Student: This site on the CipC-like antibiotic response protein, from Dikarya, mixes greasy helical surface with charged side chains and a neighbouring loop. How can a nanobody cover the nonpolar parts without stranding the charges?

The target sequence is: MALFSSDSEQARAHDQVTNKPHEAKWTHELLGGAAAFEAAKIYQDHEAKNGRPKSHAMAKELLAGAIGAFVDREVESKGLDHIDAAKAKRHAQKQVEEVLPQDPS

The starting nanobody is: QVQLQESGGGLVQAGGSLRLSCVASGRSISTHYMVWFRQAPGKERKFVAAIHGDWTLYAESVKGRFTISRDNAKNTVHLQMNSLKPEDTAVYYCHSIDLSAGEEYWGKGTQVTVSS

The two are predicted to dock like this:
Amino acid sequence: MALFSSDSEQARAHDQVTNKPHEAKWTHELLGGAAAFEAAKIYQDHEAKNGRPKSHAMAKELLAGAIGAFVDREVESKGLDHIDAAKAKRHAQKQVEEVLPQDPS
Amino acid sequence: QVQLQESGGGLVQAGGSLRLSCVASGRSISTHYMVWFRQAPGKERKFVAAIHGDWTLYAESVKGRFTISRDNAKNTVHLQMNSLKPEDTAVYYCHSIDLSAGEEYWGKGTQVTVSS
Repeated sequence: MALFSSDSEQARAHDQVTNKPHEAKWTHELLGGAAAFEAAKIYQDHEAKNGRPKSHAMAKELLAGAIGAFVDREVESKGLDHIDAAKAKRHAQKQVEEVLPQDPS
Repeated sequence: QVQLQESGGGLVQAGGSLRLSCVASGRSISTHYMVWFRQAPGKERKFVAAIHGDWTLYAESVKGRFTISRDNAKNTVHLQMNSLKPEDTAVYYCHSIDLSAGEEYWGKGTQVTVSS
């Protein structure tokens, strides 16, 4: 199919020509917020199956793993290389600690 | 584009109840993360409750007293607030996250005032 007359740099030179589908503001806050909620879902499912983790440290490790997996997957699948994934993960971790690690049974 | 409109706020005595509504227009919010935040004067905006699909999440400070629910047919999210305390006084904001589109939306907020 048609390439740029030039190499693969067509994507860069024609970013605004090819569907810039939306002026959406993918930010680390948006991605981190969604990651926090998805990690919370995984944590709640884990509690239902296995009971509460033995310690806050174990709960935090589970949540951090879930956050990392979600952020990395979304960045890759949606081509969000411009998003600071580390900031998104930190944002998610802060929100999850505010909400879930203190949740009693 | 999605526009969010909150309603149902007001003045209520401690121990009382209020039901907030957030009506969305433009597009369906059935796949969005729908979130309630609140902000007291001079303080940071704080998470209250969220719903996505059938999954719900609550801040510890409201767990057991507040219930979030969704009515997809009316494109509306509700927050039932029971056993209200003066510390619940704030402007409550509806927030929508459409992760697939990379979009987020905020309502204008509705004031809840709980007197002692």

Tutor: It has to balance packing against the cost of pulling polar groups out of water. Every structure and effect here is computed by prediction, with no binding measurements behind it. Numbering runs sequentially along each chain rather than following an antibody scheme.

Student: The binder's Tyr33, in CDR1, lies against the target's Ala34, Phe37 and Glu38 and hydrogen-bonds to Glu38. What does Tyr33His do?

Tutor: It is predicted to impair binding severely, and no reliable pose emerges. Histidine can hydrogen-bond, but it is shorter and probably cannot reach Glu38 while covering the same surface.

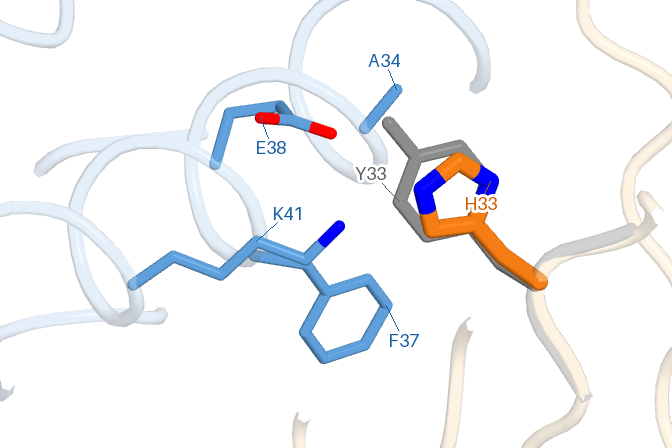
Tyr33His overlaid on the earlier pose by target Ala34, Phe37, Glu38 and Lys41, with the old side chain gray, the new one orange and target residues blue. In every panel, a dashed line is a polar contact in that particular model; the text counts only contacts that most of the models share.

Student: In CDR2, Leu57 rests on the target's Phe37, Ala40 and Val99. What about Leu57Pro?

Tutor: Predicted binding is greatly impaired, with no trustworthy placement. Proline lacks leucine's reach and has no backbone NH, so it may both leave the patch uncovered and distort the strand.

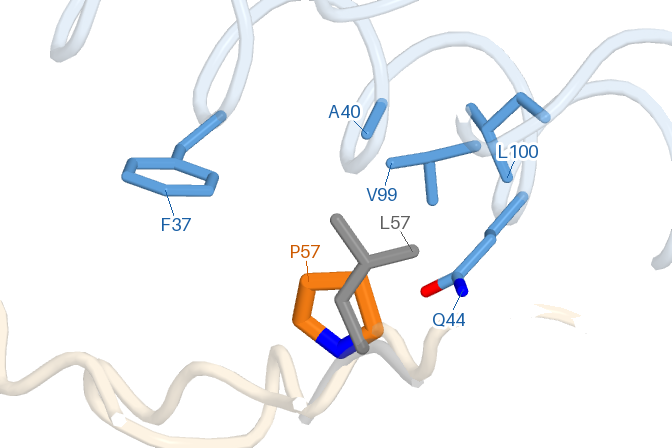
Leu57Pro overlaid on the earlier pose, with target Phe37, Ala40 and Val99.

Student: Ser100 in CDR3 only grazes the target's Trp26. How does Ser100Glu fare?

Tutor: This mutant is predicted to improve binding and becomes the working design. Glu100 also only grazes Trp26, but the pose shifts and the binder's Gly102 gains a backbone-to-backbone hydrogen bond with that tryptophan. The benefit may therefore be indirect, coming from how CDR3 settles against the target's loop.

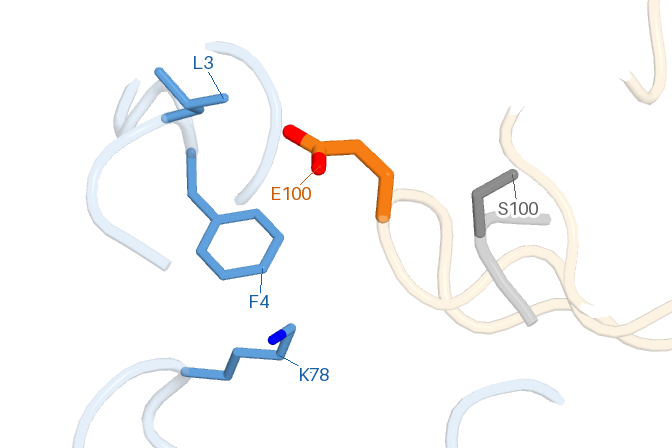
Ser100Glu, with target Leu3, Phe4 and Lys78.

Student: Next door, Ala101 brushes the target's Lys25 and Trp26. And Ala101Leu?

Tutor: Predicted binding stays about the same, so Ala101 remains. Leucine makes the same glancing contacts, and extra nonpolar bulk presumably earns little unless it is buried.

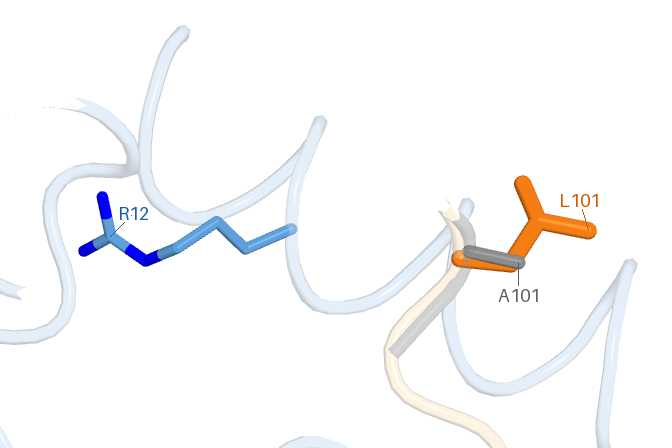
Ala101Leu, with target Arg12.

Student: Asp98, also in CDR3, has marginal contact with the target's Leu30. What happens with Asp98Leu?

Tutor: The substitution is predicted to impair binding sharply. Leu98 finds no stable partner, while the binder loses Gly102's bond to Trp26 and Glu103's packing against Lys25. The aspartate may help shape CDR3, which would explain losses beyond its own position.

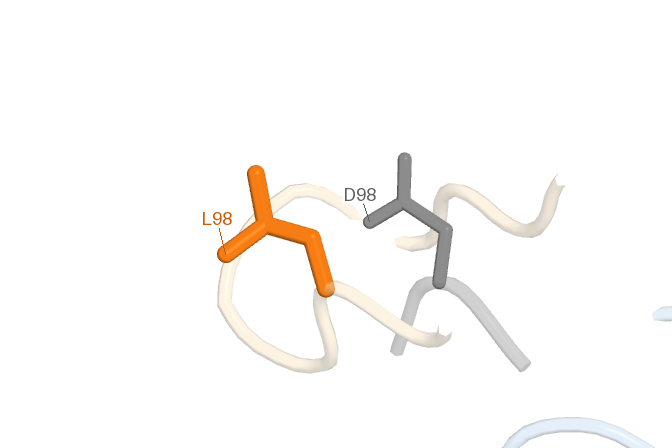
Asp98Leu, with no target residue near enough to draw.

Student: Ala50 in CDR2 sits against the target's Phe37. What is the result of Ala50Pro?

Tutor: It is predicted to impair binding badly, leaving the pose uncertain. Proline likely disturbs the strand that holds this small side chain against the ring.

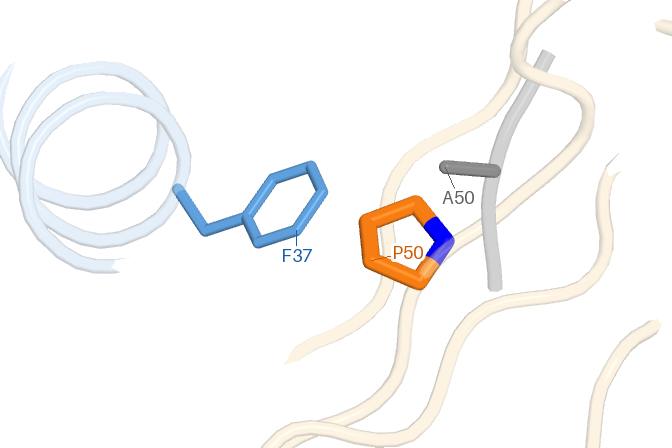
Ala50Pro, with target Phe37.

Student: Back at the binder's Tyr33, with its contacts to Ala34, Phe37 and Glu38, what does Tyr33Ala give?

Tutor: A large predicted impairment of binding, and no dependable pose. A methyl group can presumably replace neither the ring's packing nor the hydroxyl's hydrogen bond.

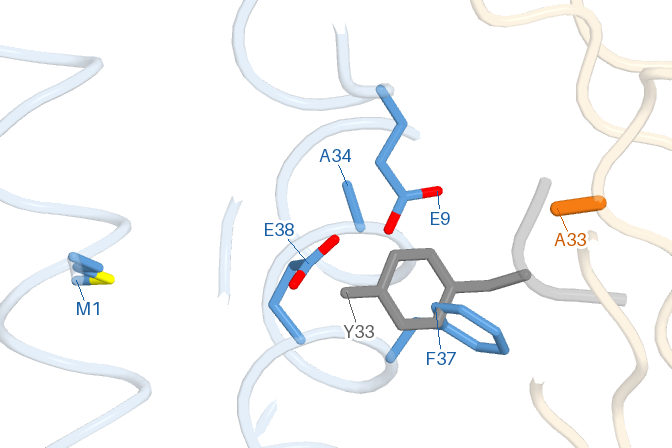
Tyr33Ala, with target residues including Ala34, Phe37 and Glu38.

Student: Gly102 in CDR3 bonds to the target's Trp26 through its backbone. How about Gly102Asp?

Tutor: Binding is predicted to be heavily impaired, and the complex has no convincing arrangement. Glycine permits backbone angles and close approaches that other residues resist, and this bond may need that freedom. Burying a new charge could add to the cost.

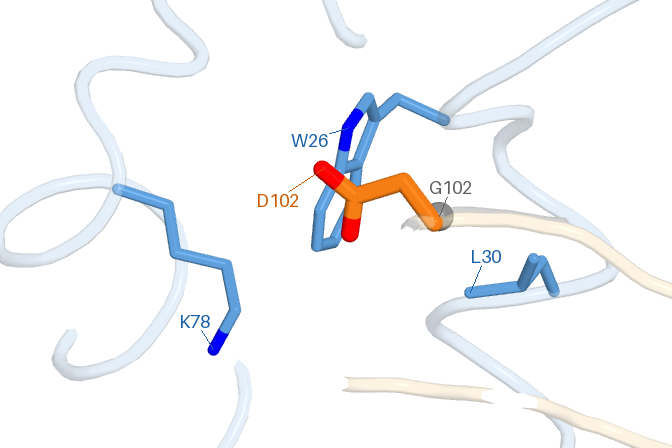
Gly102Asp overlaid on the earlier pose, with target Trp26, Leu30 and Lys78.

Student: Trp55 in CDR2 leans on the target's Phe37, Lys41 and Gln44. What follows from Trp55Arg?

Tutor: It is predicted to improve binding, so Arg55 joins Glu100 in the working design. Arginine still packs against Phe37 and Lys41, gives up Gln44, and forms a salt bridge with the target's Asp45. It seems to suit the border of the greasy patch, where its stem can pack while its tip reaches a charge.

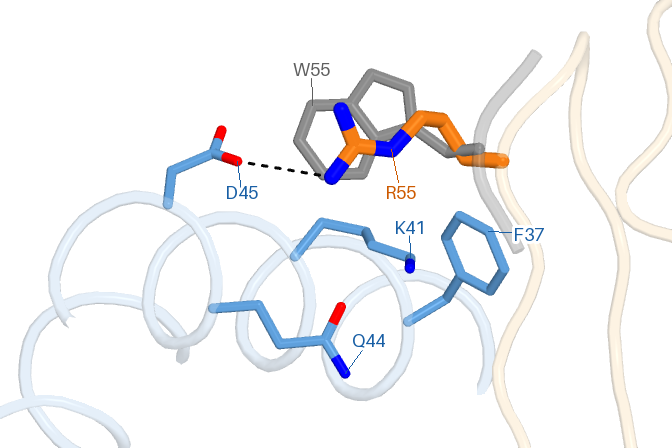
Trp55Arg, with target Phe37, Lys41, Gln44 and Asp45.

Student: Tyr58 in CDR2 scarcely meets the target's Val99. What does Tyr58Trp change?

Tutor: Predicted binding is essentially unchanged, and the substitution is not kept. Tryptophan skims Gln44 and Val99, while the binder's Leu57 loses its packing on Val99. The larger ring apparently finds little to cover.

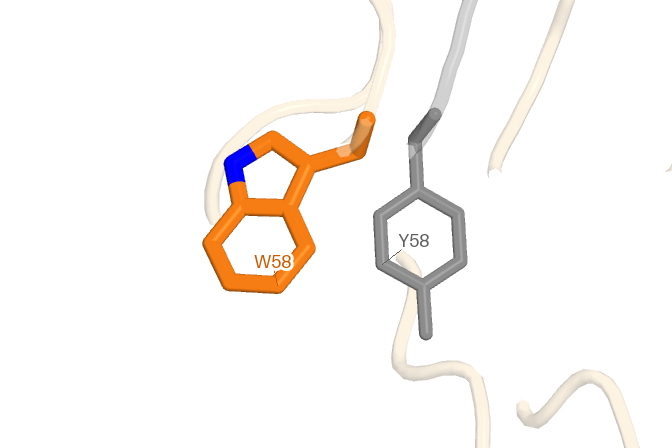
Tyr58Trp, with no target residue near enough to draw.

Student: And Tyr58Thr, replacing that same lightly touching ring with something small?

Tutor: No real change in binding is predicted, so Tyr58 stays. Threonine also just skims Val99. Similar outcomes for large and small side chains suggest that this position contributes little.

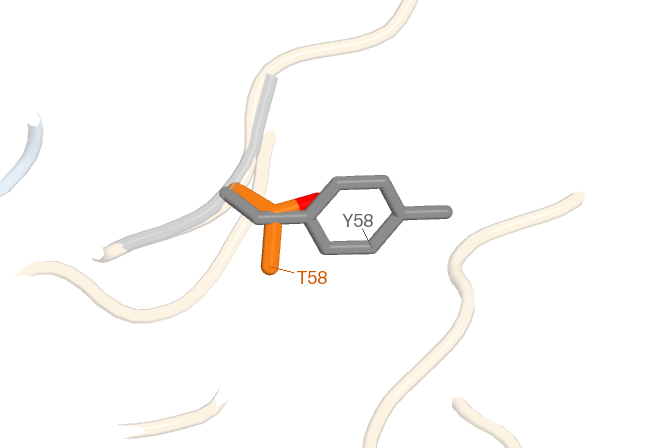
Tyr58Thr, with the old binder overlaid on the new pose and no target residue near enough to draw.

Student: Leu57 still covers the target's Phe37, Ala40 and Val99. How does Leu57Met compare?

Tutor: The two are about level in predicted binding, and leucine is retained. Methionine keeps Phe37 and Ala40 but trades Val99 for Lys41 and Gln44. Another flexible nonpolar side chain seems able to do the job.

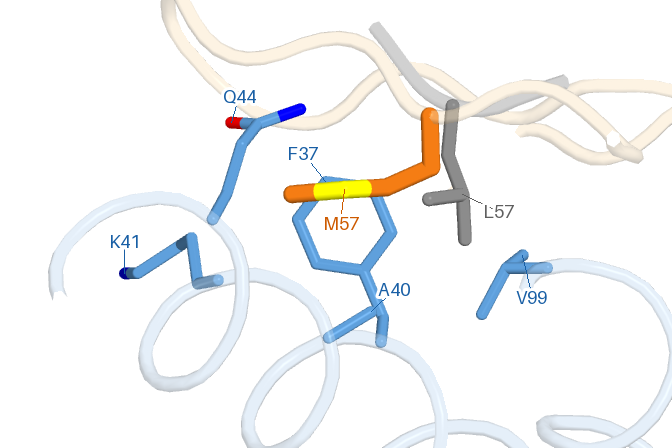
Leu57Met, with target Phe37, Ala40, Lys41, Gln44 and Val99.

Student: Glu104 in CDR3 hydrogen-bonds to the target's Thr27, packs against Leu30 and lies near the like-charged Glu29. What about Glu104Asn?

Tutor: The mutant is predicted to impair binding substantially. Asparagine keeps the Leu30 contact and removes the like-charge pairing, but loses the bond to Thr27. That bond, probably dependent on glutamate's length or charge, appears to outweigh any repulsion.

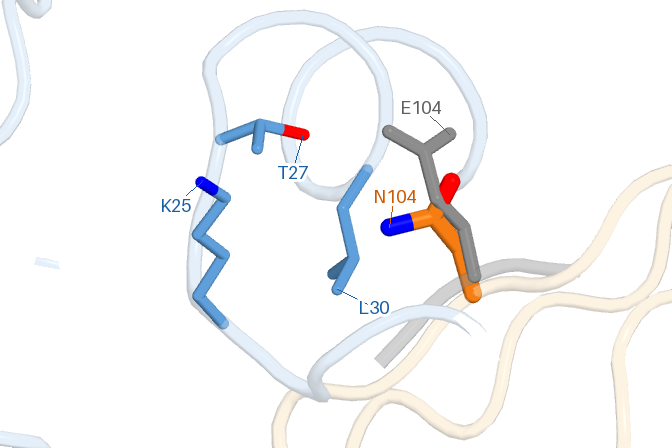
Glu104Asn, with the old binder overlaid on the new pose, by target Lys25, Thr27 and Leu30.

Student: What does Leu57Glu do, where leucine meets the target's Phe37, Ala40 and Val99?

Tutor: Here the prediction is strongly impaired binding. Glutamate still touches Phe37 and Ala40 and gains a hydrogen bond to Gln44, but loses Val99. Methionine lost Val99 without penalty, so the likelier cause is the cost of pressing a carboxylate against nonpolar surface.

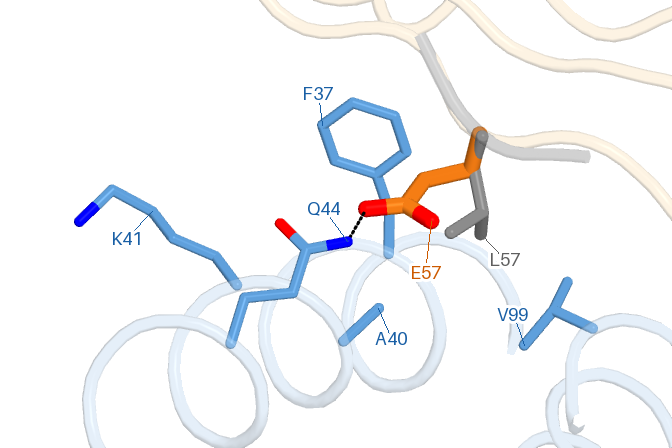
Leu57Glu, with target Phe37, Ala40, Lys41, Gln44 and Val99.

Student: The binder's Tyr33 still packs against Ala34, Phe37 and Glu38 and bonds to Glu38. What is the effect of Tyr33Phe?

Tutor: It is predicted to impair binding drastically, with no credible pose. Only the hydroxyl is removed, which points to its hydrogen bond as important. Without it, Glu38 might lie against a ring with no polar partner.

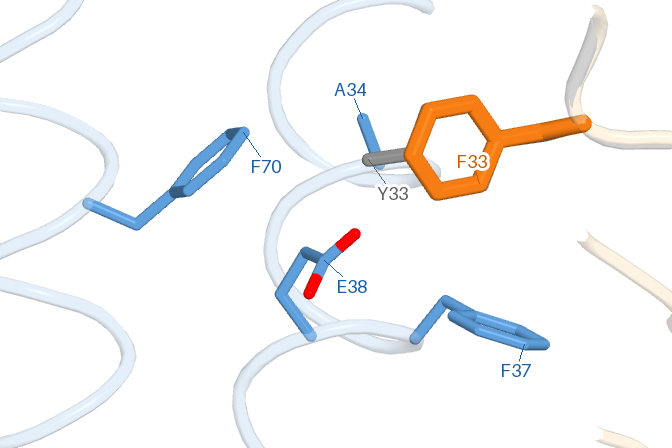
Tyr33Phe overlaid on the earlier pose, with target Ala34, Phe37, Glu38 and Phe70.

Student: And Tyr33Val, against those same target residues?

Tutor: Predicted binding is again severely impaired, and the placement is unreliable. Valine is nonpolar, but it is probably too short for this surface and offers Glu38 no hydrogen bond.

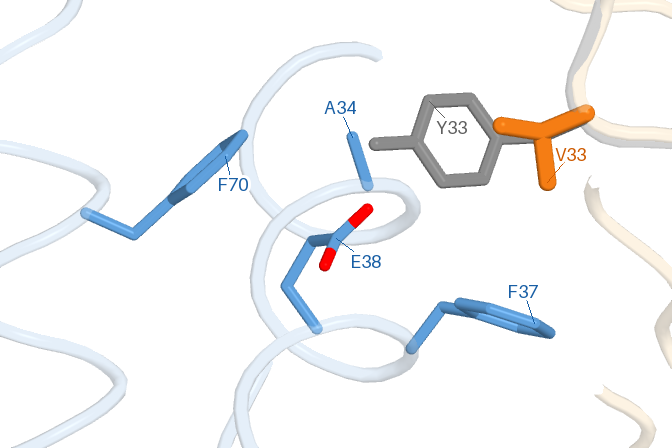
Tyr33Val overlaid on the earlier pose, with target Ala34, Phe37, Glu38 and Phe70.

Student: What does Tyr33Ala do to those contacts now that the working design carries Arg55?

Tutor: As before, it is predicted to impair binding greatly and yields no settled pose. The added salt bridge apparently cannot compensate for the missing tyrosine.

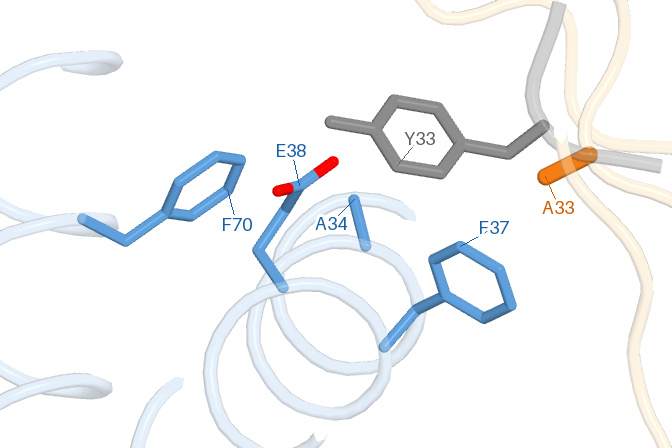
Tyr33Ala in the Arg55 design, overlaid on the earlier pose, with target Ala34, Phe37, Glu38 and Phe70.

Student: Which design comes out best overall?

Tutor: The one carrying Ser100Glu and Trp55Arg. It is predicted to improve binding greatly over the start, and its interface is modelled with confidence.

Its sequence is: QVQLQESGGGLVQAGGSLRLSCVASGRSISTHYMVWFRQAPGKERKFVAAIHGDRTLYAESVKGRFTISRDNAKNTVHLQMNSLKPEDTAVYYCHSIDLEAGEEYWGKGTQVTVSS

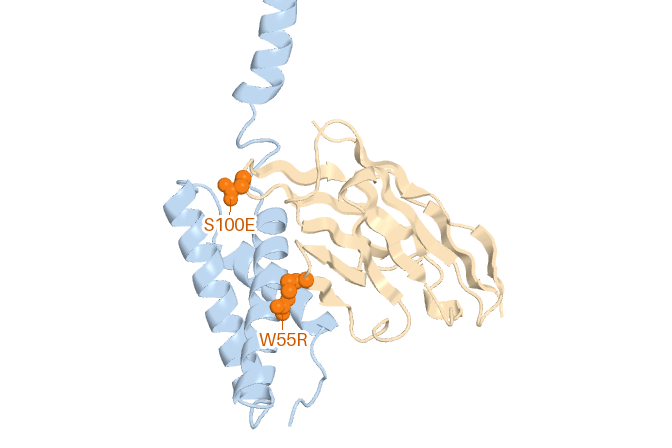
The whole final complex, with the target pale blue, the binder pale orange and the side chains that differ from the start as orange spheres.

Student: So what does this target want from a binder?

Tutor: The predictions favor close packing around the target's Phe37, with polar partners at the edges. On the binder, that means tyrosine at 33, whose hydroxyl reaches Glu38, alanine at 50, leucine or methionine at 57, and arginine at 55 to pair with Asp45.

Along the target's loop, they favor a CDR3 that keeps Asp98 and Glu100, with Gly102 bonding to Trp26 and Glu104 to Thr27. In the final model, Glu103 also forms a salt bridge with the target's Lys25, Ile97 and Leu99 cover helical Leu30 and Ala34, and framework Phe47 and Glu60 meet the region around Glu98, though none of those binder positions was varied.

The predictions argue against proline at 50 or 57, a negative charge at 57, and any of the tested replacements for Tyr33, Asp98, Gly102 or Glu104. Positions 58 and 101 tolerate change, but extra bulk there brings no predicted gain.